# Redesigning a minibinder for TOM20

The target is the mitochondrial import receptor subunit TOM20 from Pezizomycotina.

Target sequence: MERAVKEEAEAQGAMQREVIKKVVQQAKDEGFPTDLEDKESYFMSQVAQGEALTGEDPIEAALCFYKALKVYPQPKDLISIYDKTVPKEVLEILAEMVALDAGLKLGTFTGEGAPAESHGVE

Starting binder: SKLTKEELEKIAEKILKEFRREHRKIFKEIRKLMEEVKAKGESGESEKILKILEKAYPEAMGEFAKTYLEMRKIFRELIKKVEEEN

Modelled complex:
Amino acid sequence: MERAVKEEAEAQGAMQREVIKKVVQQAKDEGFPTDLEDKESYFMSQVAQGEALTGEDPIEAALCFYKALKVYPQPKDLISIYDKTVPKEVLEILAEMVALDAGLKLGTFTGEGAPAESHGVE
Amino acid sequence: SKLTKEELEKIAEKILKEFRREHRKIFKEIRKLMEEVKAKGESGESEKILKILEKAYPEAMGEFAKTYLEMRKIFRELIKKVEEEN
């Protein structure tokens, strides 16, 4: 019983990681705006859409927040904002997405330069 | 004088729409100033001004994200309270 439940949870986790890899790769294939005006529009849209999806589809919500990170000049600062406002379930998925993107990986969510604790509880 | 769920949603939508519109204007002004500074070429003065604008730009984008997400959270809680009282 407990081993079967553990094996099922591991399979579910592996399936989720594969979906995350797929949607991140699809976003990279689509590309991201490079012009400042397009980046602004995209950023605002992805933040708003990510918020709207948070209670509906955590993977798609995380993807929107990831896309906003891709056009934000200082990703570490945006991550600290997310830490205060985005549900933990979505943040955990976002961390997996960031780990898959070497061009975005400026450190870990728990590593150096991630000011998550500066606005946490207090 | 009595606000329904639908009226609260309309108010929230209007406020968030205006918030996005005002931030779009701010971004446009910062972007315009950055282009004007770049057009003057590289100098000690232009470089210092451009660094200030380059910092102000992500701060404005970050402030949008922070305020938008907090306002949406507040509106969701207000709407939930109205639903529970009805």
């Amino acid at each position: 019983m407990e081993r079967a439940v553990k094996e099922e949870a591991e399979a579910q986790g592996a399936m989720q990681r594969e979906v995350i890899k797929k949607v991140v790769q699809q976003a990279k294939d689509e590309g991201f705006p490079t012009d400042l005006e397009d980046k602004e529009s995209y950023f605002m849209s992805q933040v708003a859409q990510g918020e709207a999806l948070t209670g509906e589809d955590p993977i798609e919500a995380a993807l929107c927040f990831y896309k906003a990170l891709k056009v934000y000049p200082q990703p570490k600062d945006l991550i600290s904002i997310y830490d205060k406002t985005v549900p933990k379930e979505v943040l955990e998925i976002l961390a997996e997405m960031v780990a898959l993107d070497a061009g975005l990986k400026l450190g870990t969510f728990t590593g150096e330069g991630a000011p998550a604790e500066s606005h946490g509880v207090e | 004088s009595k606000l329904t769920k639908e009226e609260l949603e309309k108010i929230a939508e209007k406020i968030l729409k205006e918030f996005r519109r005002e931030h779009r204007k701010i971004f446009k002004e910062i972007r315009k100033l950055m282009e004007e500074v770049k057009a003057k070429g590289e100098s000690g003065e232009s470089e210092k001004i451009l660094k200030i604008l380059e910092k102000a730009y992500p701060e404005a984008m970050g402030e949008f994200a922070k305020t938008y997400l907090e306002m949406r959270k507040i509106f969701r809680e207000l709407i939930k309270k109205v639903e529970e009282e009805n």

Nothing here is measured in a lab: the structures and the effects on binding are all computed predictions.

## Histidine in place of Phe64

With histidine in place of the binder's Phe64, the interface is predicted to bind about as well as before. Phe64, on the second helix, rests against the target's Met44 and Val47, while histidine reaches only Met44. Elsewhere, binder Met61 gains contact with target Glu40, but binder Tyr57 loses its hydrogen bond to that residue. A smaller, more polar ring seems tolerable, and the starting sequence remains the working design.

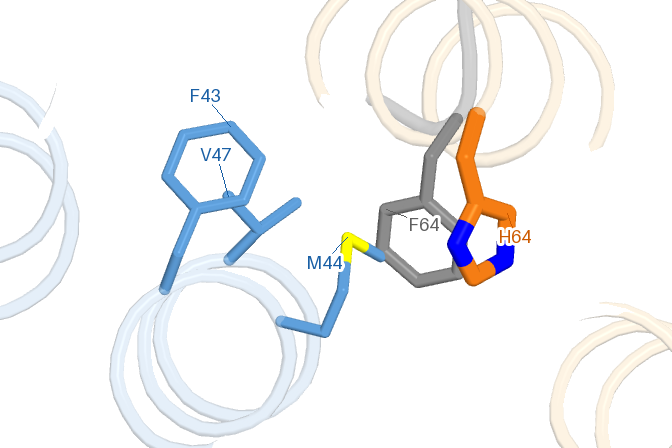
Histidine (orange) in place of Phe64 (gray), with the target's Phe43, Met44 and Val47 in blue. Each close-up shows one of several predicted models, with close polar atoms joined by dashes; the discussion ignores those that don't recur across predictions.

## Phenylalanine in place of Met61, arginine in place of Tyr68

Putting phenylalanine at binder position 61 and arginine at 68 sharply reduces predicted binding. In the working design, Met61 lies against the target's Phe43 and Tyr72, and Tyr68 against the target's Ala48 and Glu51. The new design has no reliable bound structure. A rigid ring may fit poorly where flexible methionine sits, or arginine may be a poor substitute for tyrosine's flat face.

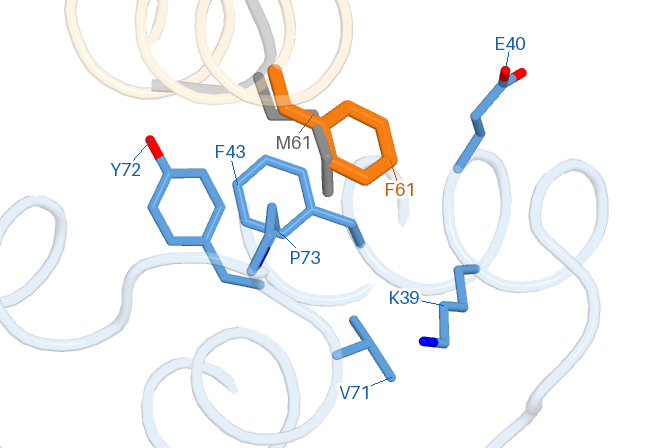
Phenylalanine in place of Met61, near target Glu40, Phe43, Tyr72 and Pro73.

## Tryptophan in place of Tyr57, valine in place of Ala65

With tryptophan at binder position 57 and valine at 65, predicted binding weakens. Tyr57 hydrogen-bonds to the target's Glu40 and to the backbone of its Leu36. Tryptophan gives up those bonds, although it adds contact with target Lys39 and Pro73. Valine keeps alanine's contacts with target Phe43 and Val47 and also reaches Leu78 and Ile81. Touching more of the target is not enough, perhaps because the hydrogen bonds matter more or because valine crowds the interface.

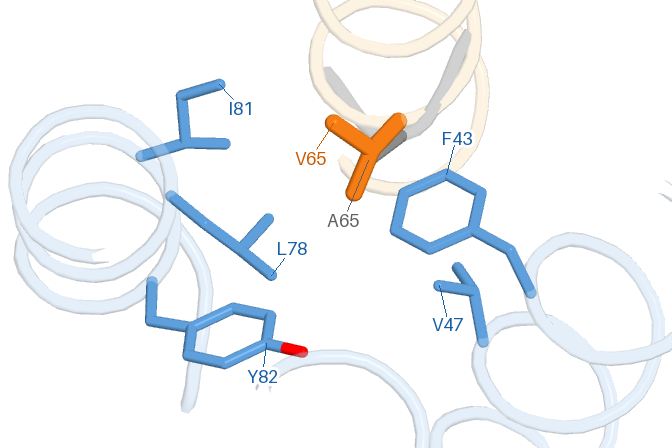
Valine in place of Ala65, among target Phe43, Val47, Leu78 and Ile81.

## Asparagine in place of Glu70, lysine in place of Arg72

As for asparagine at 70 and lysine at 72, this binder is expected to hold the target much as the working design does. Glu70 leans on the target's Thr85, which asparagine only grazes. Lysine still touches the target's Glu51 but lacks arginine's salt bridge to it. Neither interaction appears essential, and the pair is not carried forward.

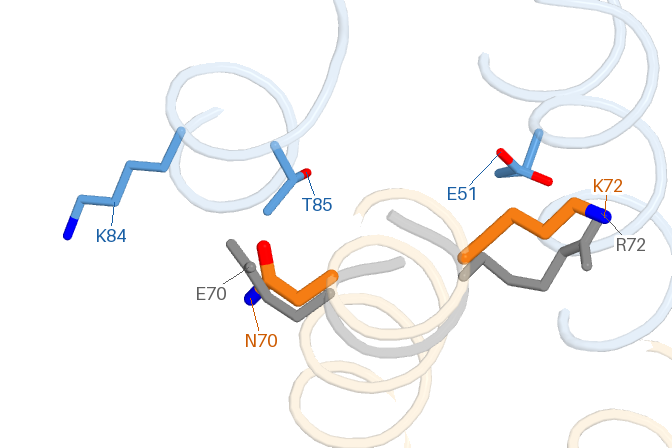
Lysine in place of Arg72 and asparagine in place of Glu70, with target Glu51, Lys84 and Thr85.

## Leucine in place of Phe64

Leucine in place of Phe64 is predicted to make a far looser binder. Phenylalanine covers the target's Met44 and Val47, whereas the leucine design cannot be placed on the target with confidence. Leucine is hydrophobic, yet the more polar histidine fares much better. This suggests that a flat aromatic ring matters more here than greasiness alone.

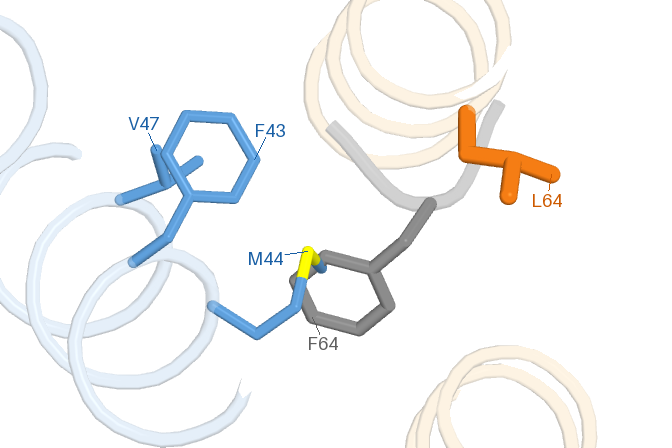
Leucine in place of Phe64, beside target Phe43, Met44 and Val47.

## Phenylalanine in place of Tyr57, methionine in place of Ala65

The design with phenylalanine at 57 and methionine at 65 is expected to bind much less tightly than the working design. Its position on the target is uncertain, so only the old contacts offer clues. Phenylalanine lacks the hydroxyl that binder Tyr57 offers to target Leu36 and Glu40. Methionine puts a long chain where a single methyl group meets target Phe43 and Val47. Either could be responsible.

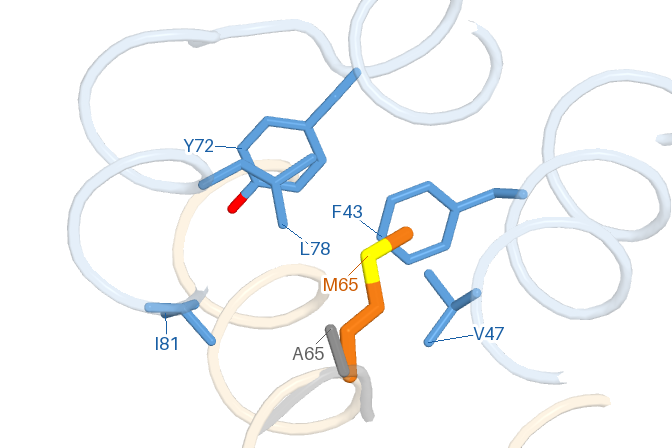
Methionine in place of Ala65, overlaid on the working design's pose near target Phe43, Val47, Leu78 and Ile81.

## Phenylalanine in place of Arg31

For the design with phenylalanine in place of Arg31, the modelled interface binds essentially no differently. Arg31, on the binder's first helix, touches the target's Leu36 and forms salt bridges with its Glu37 and Glu40. Phenylalanine lies against all three without pairing charges, and binder Tyr57 loses its hydrogen bond to target Glu40. The ring's packing may offset these losses. Arginine stays.

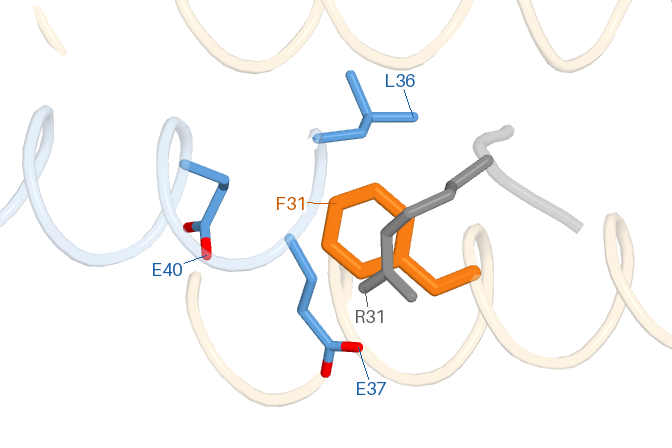
Phenylalanine in place of Arg31, facing target Leu36, Glu37 and Glu40.

## Glutamate in place of Arg31, tryptophan in place of Ala65

The computed effect of glutamate at binder position 31 and tryptophan at 65 is a large drop in binding. No trustworthy complex emerges, and both replacements are suspects. Glutamate brings a negative charge to where arginine pairs with the target's acidic Glu37 and Glu40. Tryptophan probably needs far more room than alanine occupies against target Phe43 and Val47.

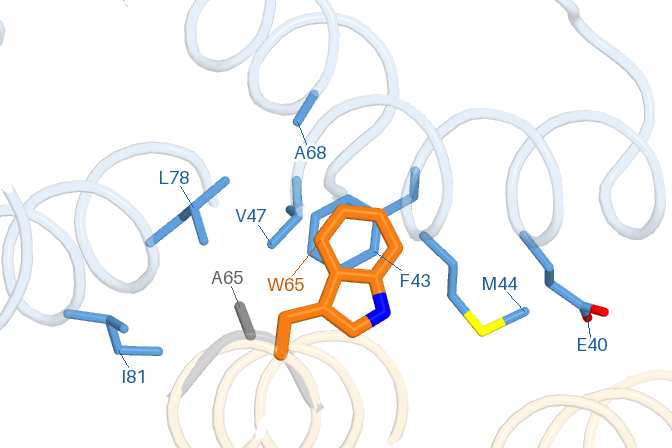
Tryptophan in place of Ala65, overlaid on the working design's pose near target Phe43, Met44, Val47 and Leu78.

## Phenylalanine in place of Arg20, asparagine in place of Tyr57

With phenylalanine at binder position 20 and asparagine at 57, predicted binding weakens greatly, leaving no dependable bound arrangement. Arg20, on the first helix, only brushes the target's Met44 and Ala48, while binder Tyr57 both packs against and hydrogen-bonds to target Leu36 and Glu40. Losing tyrosine looks the likelier cause, though this design cannot separate the two.

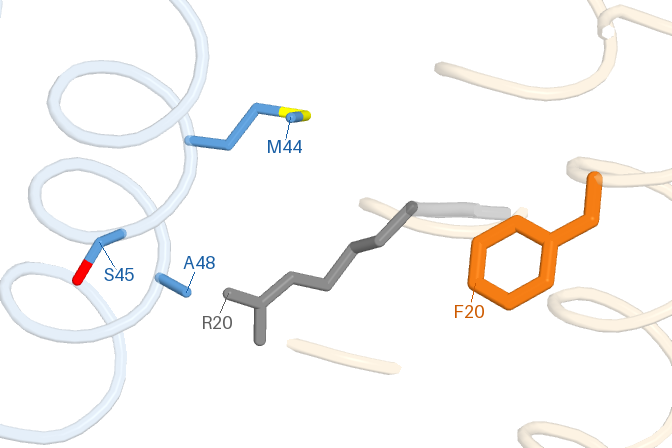
Phenylalanine in place of Arg20, overlaid on the working design's pose near target Met44, Ser45 and Ala48.

## Valine in place of Phe64, isoleucine in place of Lys66

Valine at 64 and isoleucine at 66 are predicted to make a far looser binder, with no convincing fit to the target. Valine removes the ring that covers target Met44 and Val47, echoing the leucine result. Isoleucine replaces a lysine that rests on target Ile81, and may share the blame.

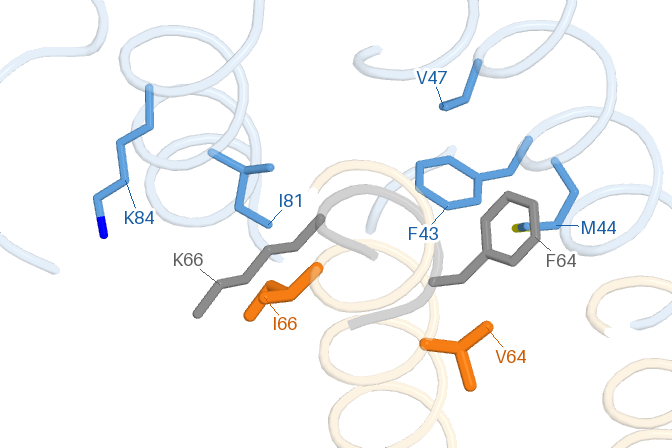
Valine in place of Phe64 and isoleucine in place of Lys66, with target Met44, Val47 and Ile81.

## Tryptophan in place of Arg31

Given tryptophan in place of Arg31, the binder is predicted to hold the target more loosely. Tryptophan touches target Leu36 and Glu37, but the salt bridges go and, unlike phenylalanine, it misses target Glu40. Binder Tyr57 also loses its hydrogen bond to that glutamate, and binder Arg24 leaves target Met44. The larger ring apparently recovers too little of what arginine provides.

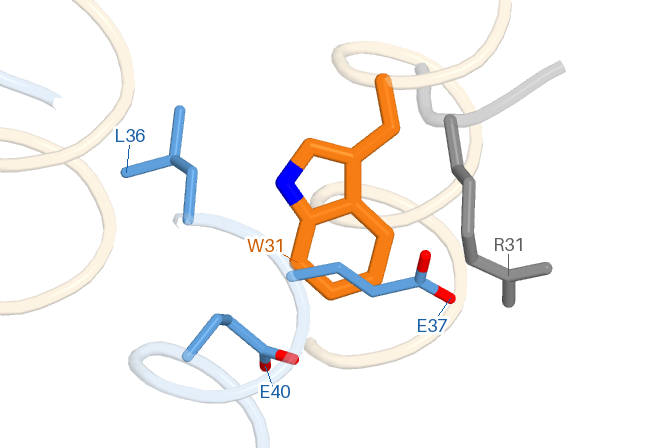
Tryptophan in place of Arg31, near target Leu36, Glu37 and Glu40.

## Aspartate in place of Phe27

For aspartate in place of the binder's Phe27, the modelled interface binds far worse, and its geometry is unclear. Phe27 extends from the first helix onto target Glu40 and Met44. Aspartate removes that broad surface and probably repels the glutamate.

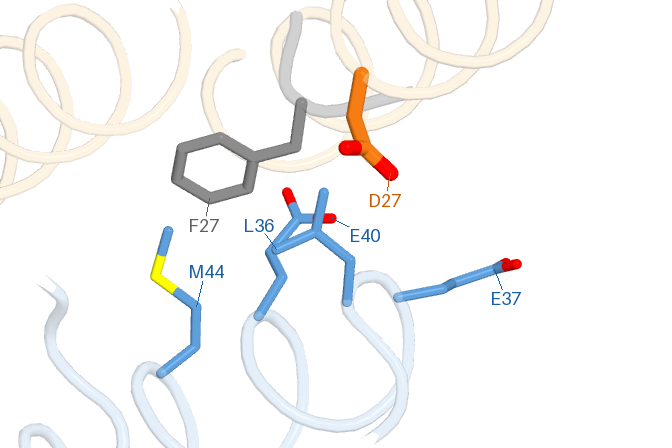
Aspartate in place of Phe27, near target Glu40 and Met44.

## Alanine in place of Arg72

Alanine in place of the binder's Arg72 greatly improves predicted binding. It still touches target Glu51, without the salt bridge, while binder Arg20 gains contact with target Ala48 and binder Met61 with target Glu40. The earlier design with lysine here and asparagine at 70 also lacks the bridge but gains nothing, so the benefit may come from a short side chain letting the helices settle. The alanine version becomes the working design.

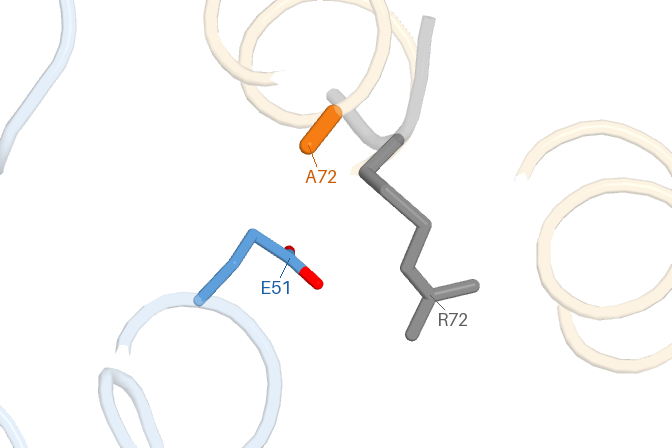
Alanine in place of Arg72, beside target Glu51.

## Asparagine in place of Tyr57

With asparagine in place of Tyr57 on its own, predicted binding weakens drastically, and the binder has no well-defined seat. Tyrosine touches target Leu36 and hydrogen-bonds to target Glu40. Asparagine can form hydrogen bonds too, but is probably too short for this job.

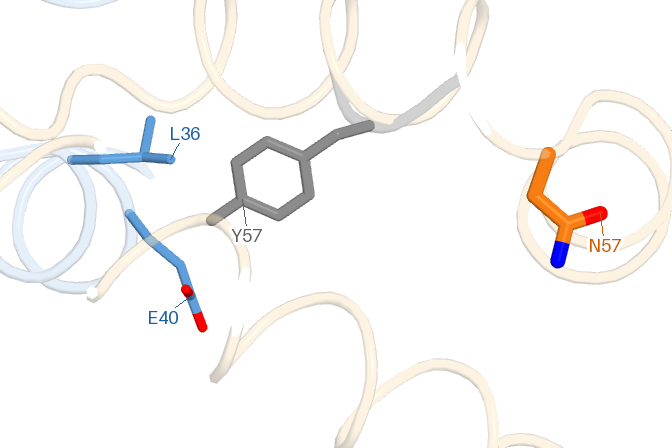
Asparagine in place of Tyr57, overlaid on the working design's pose near target Leu36 and Glu40.

## Tryptophan in place of Phe64

Given tryptophan at 64, the binder is predicted to hold the target more tightly. In the working design, Phe64 rests only on target Met44. Tryptophan spans the target's Phe43, Met44 and Val47, although binder Ala65 loses contact with that valine. A broader ring seems to suit this hydrophobic patch, and it is carried forward.

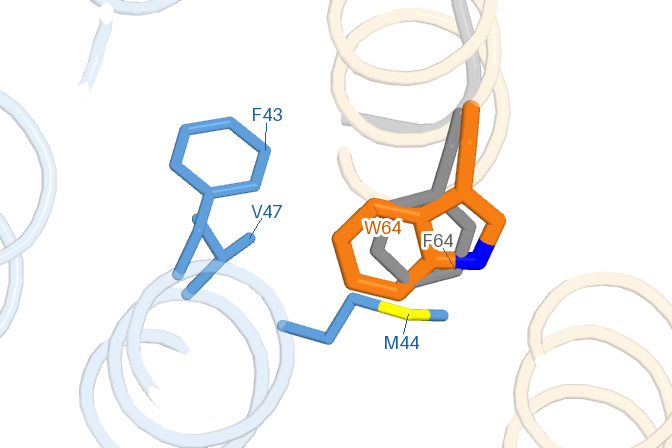
Tryptophan in place of Phe64, against target Phe43, Met44 and Val47.

## Methionine in place of Arg24, isoleucine in place of Pro58

Methionine at 24 and isoleucine at 58 are predicted to make a tighter binder. Methionine settles onto target Met44, which arginine only skims. Isoleucine keeps proline's backbone hydrogen bond to target Tyr72 and widens the packing from the target's Pro73 to its Tyr72 and Gln74. Either may supply the gain, and both join the working design.

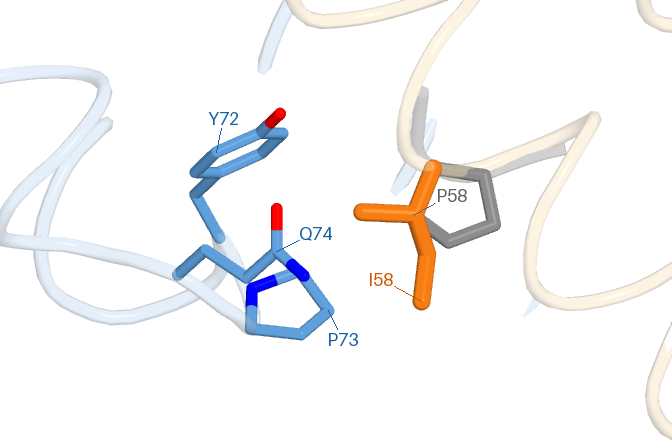
Isoleucine in place of Pro58, beside target Tyr72, Pro73 and Gln74.

## Lysine in place of Arg31, valine in place of Ile58

The design with lysine at 31 and valine at 58 is expected to bind less tightly. Lysine keeps the salt bridge to target Glu40, but loses the bridge to the target's Glu37 and contact with its Leu36. Valine no longer reaches target Gln74. Either loss of coverage could explain the drop.

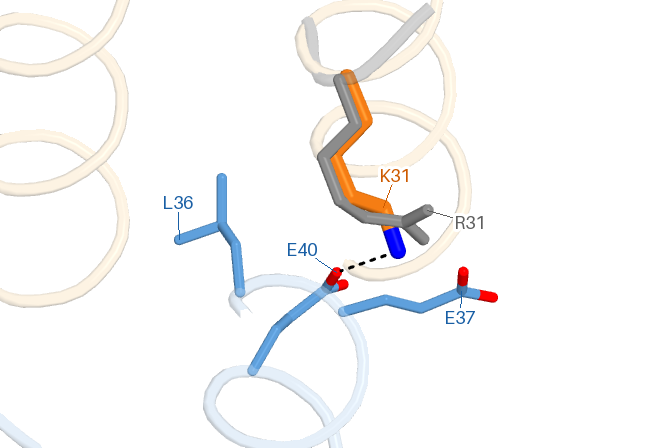
Lysine in place of Arg31, near target Leu36, Glu37 and Glu40.

## Glutamate in place of Phe27, leucine in place of Lys66

For glutamate at binder position 27 and leucine at 66, the modelled interface binds worse. Leucine preserves lysine's contact with target Ile81. Glutamate sets its negative charge beside target Glu40 and leaves target Met44, which binder His23 and Met61 now touch. Repulsion is a plausible cause, consistent with the aspartate result.

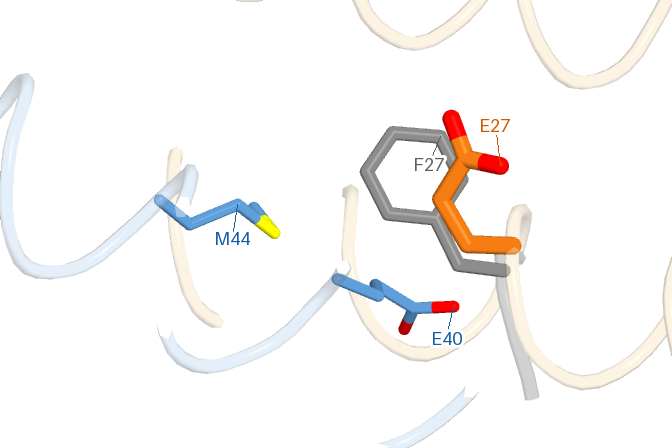
Glutamate in place of Phe27, beside target Glu40 and Met44.

## Glutamine in place of Leu16, lysine in place of Arg31

Putting glutamine at binder position 16 and lysine at 31 reduces predicted binding. Glutamine, on the first helix, hydrogen-bonds to target Glu51, which leucine hardly reaches. Lysine bridges to target Glu37 but leaves the target's Glu40 and Leu36, and binder Tyr57 loses its hydrogen bond. Both designs with lysine at 31 fare worse, though neither isolates that replacement.

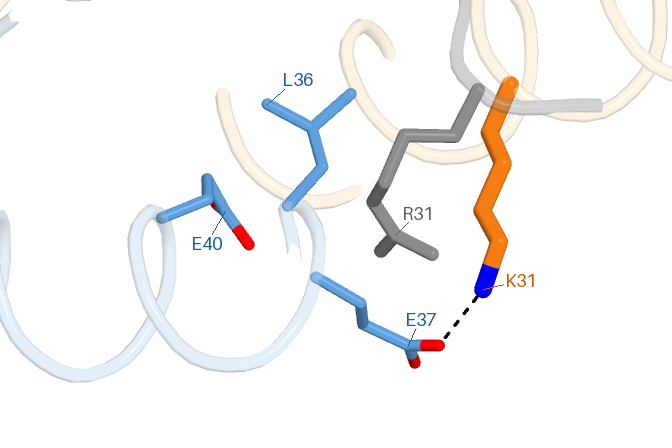
Lysine in place of Arg31, with target Leu36, Glu37 and Glu40.

## The final design

The best design carries methionine at 24, isoleucine at 58, tryptophan at 64 and alanine at 72, and is predicted to bind far better than the start.

Final binder: SKLTKEELEKIAEKILKEFRREHMKIFKEIRKLMEEVKAKGESGESEKILKILEKAYIEAMGEWAKTYLEMAKIFRELIKKVEEEN

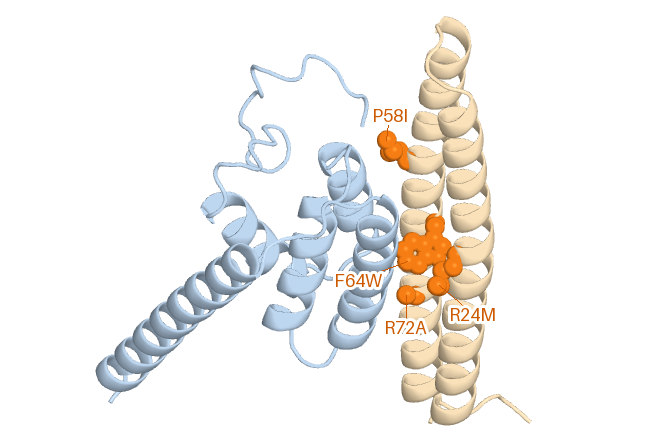
The final complex, with the target pale blue, the binder pale orange and the changed side chains as orange spheres.

## What TOM20 wants from a binder

The predictions favor covering the target's Phe43, Met44 and Val47 with an aromatic ring at binder position 64, ideally tryptophan, flanked by the binder's Phe27, Met61 and a small Ala65. Binder Tyr68 and Leu69 extend the interface toward target Glu51, though neither is tested alone. Hydrophobic Met24 and Ile58 help the binder as a pair, and alanine at 72 outperforms a salt-bridging arginine.

Near the target's acidic Glu37 and Glu40, the predictions favor tyrosine at binder position 57 and arginine at 31, where phenylalanine is tolerated. They argue against acidic residues at 27, tryptophan at 31, asparagine at 57 and branched aliphatic chains at 64. Bulk at 65 and lysine at 31 also look unfavorable, on the evidence of paired replacements only.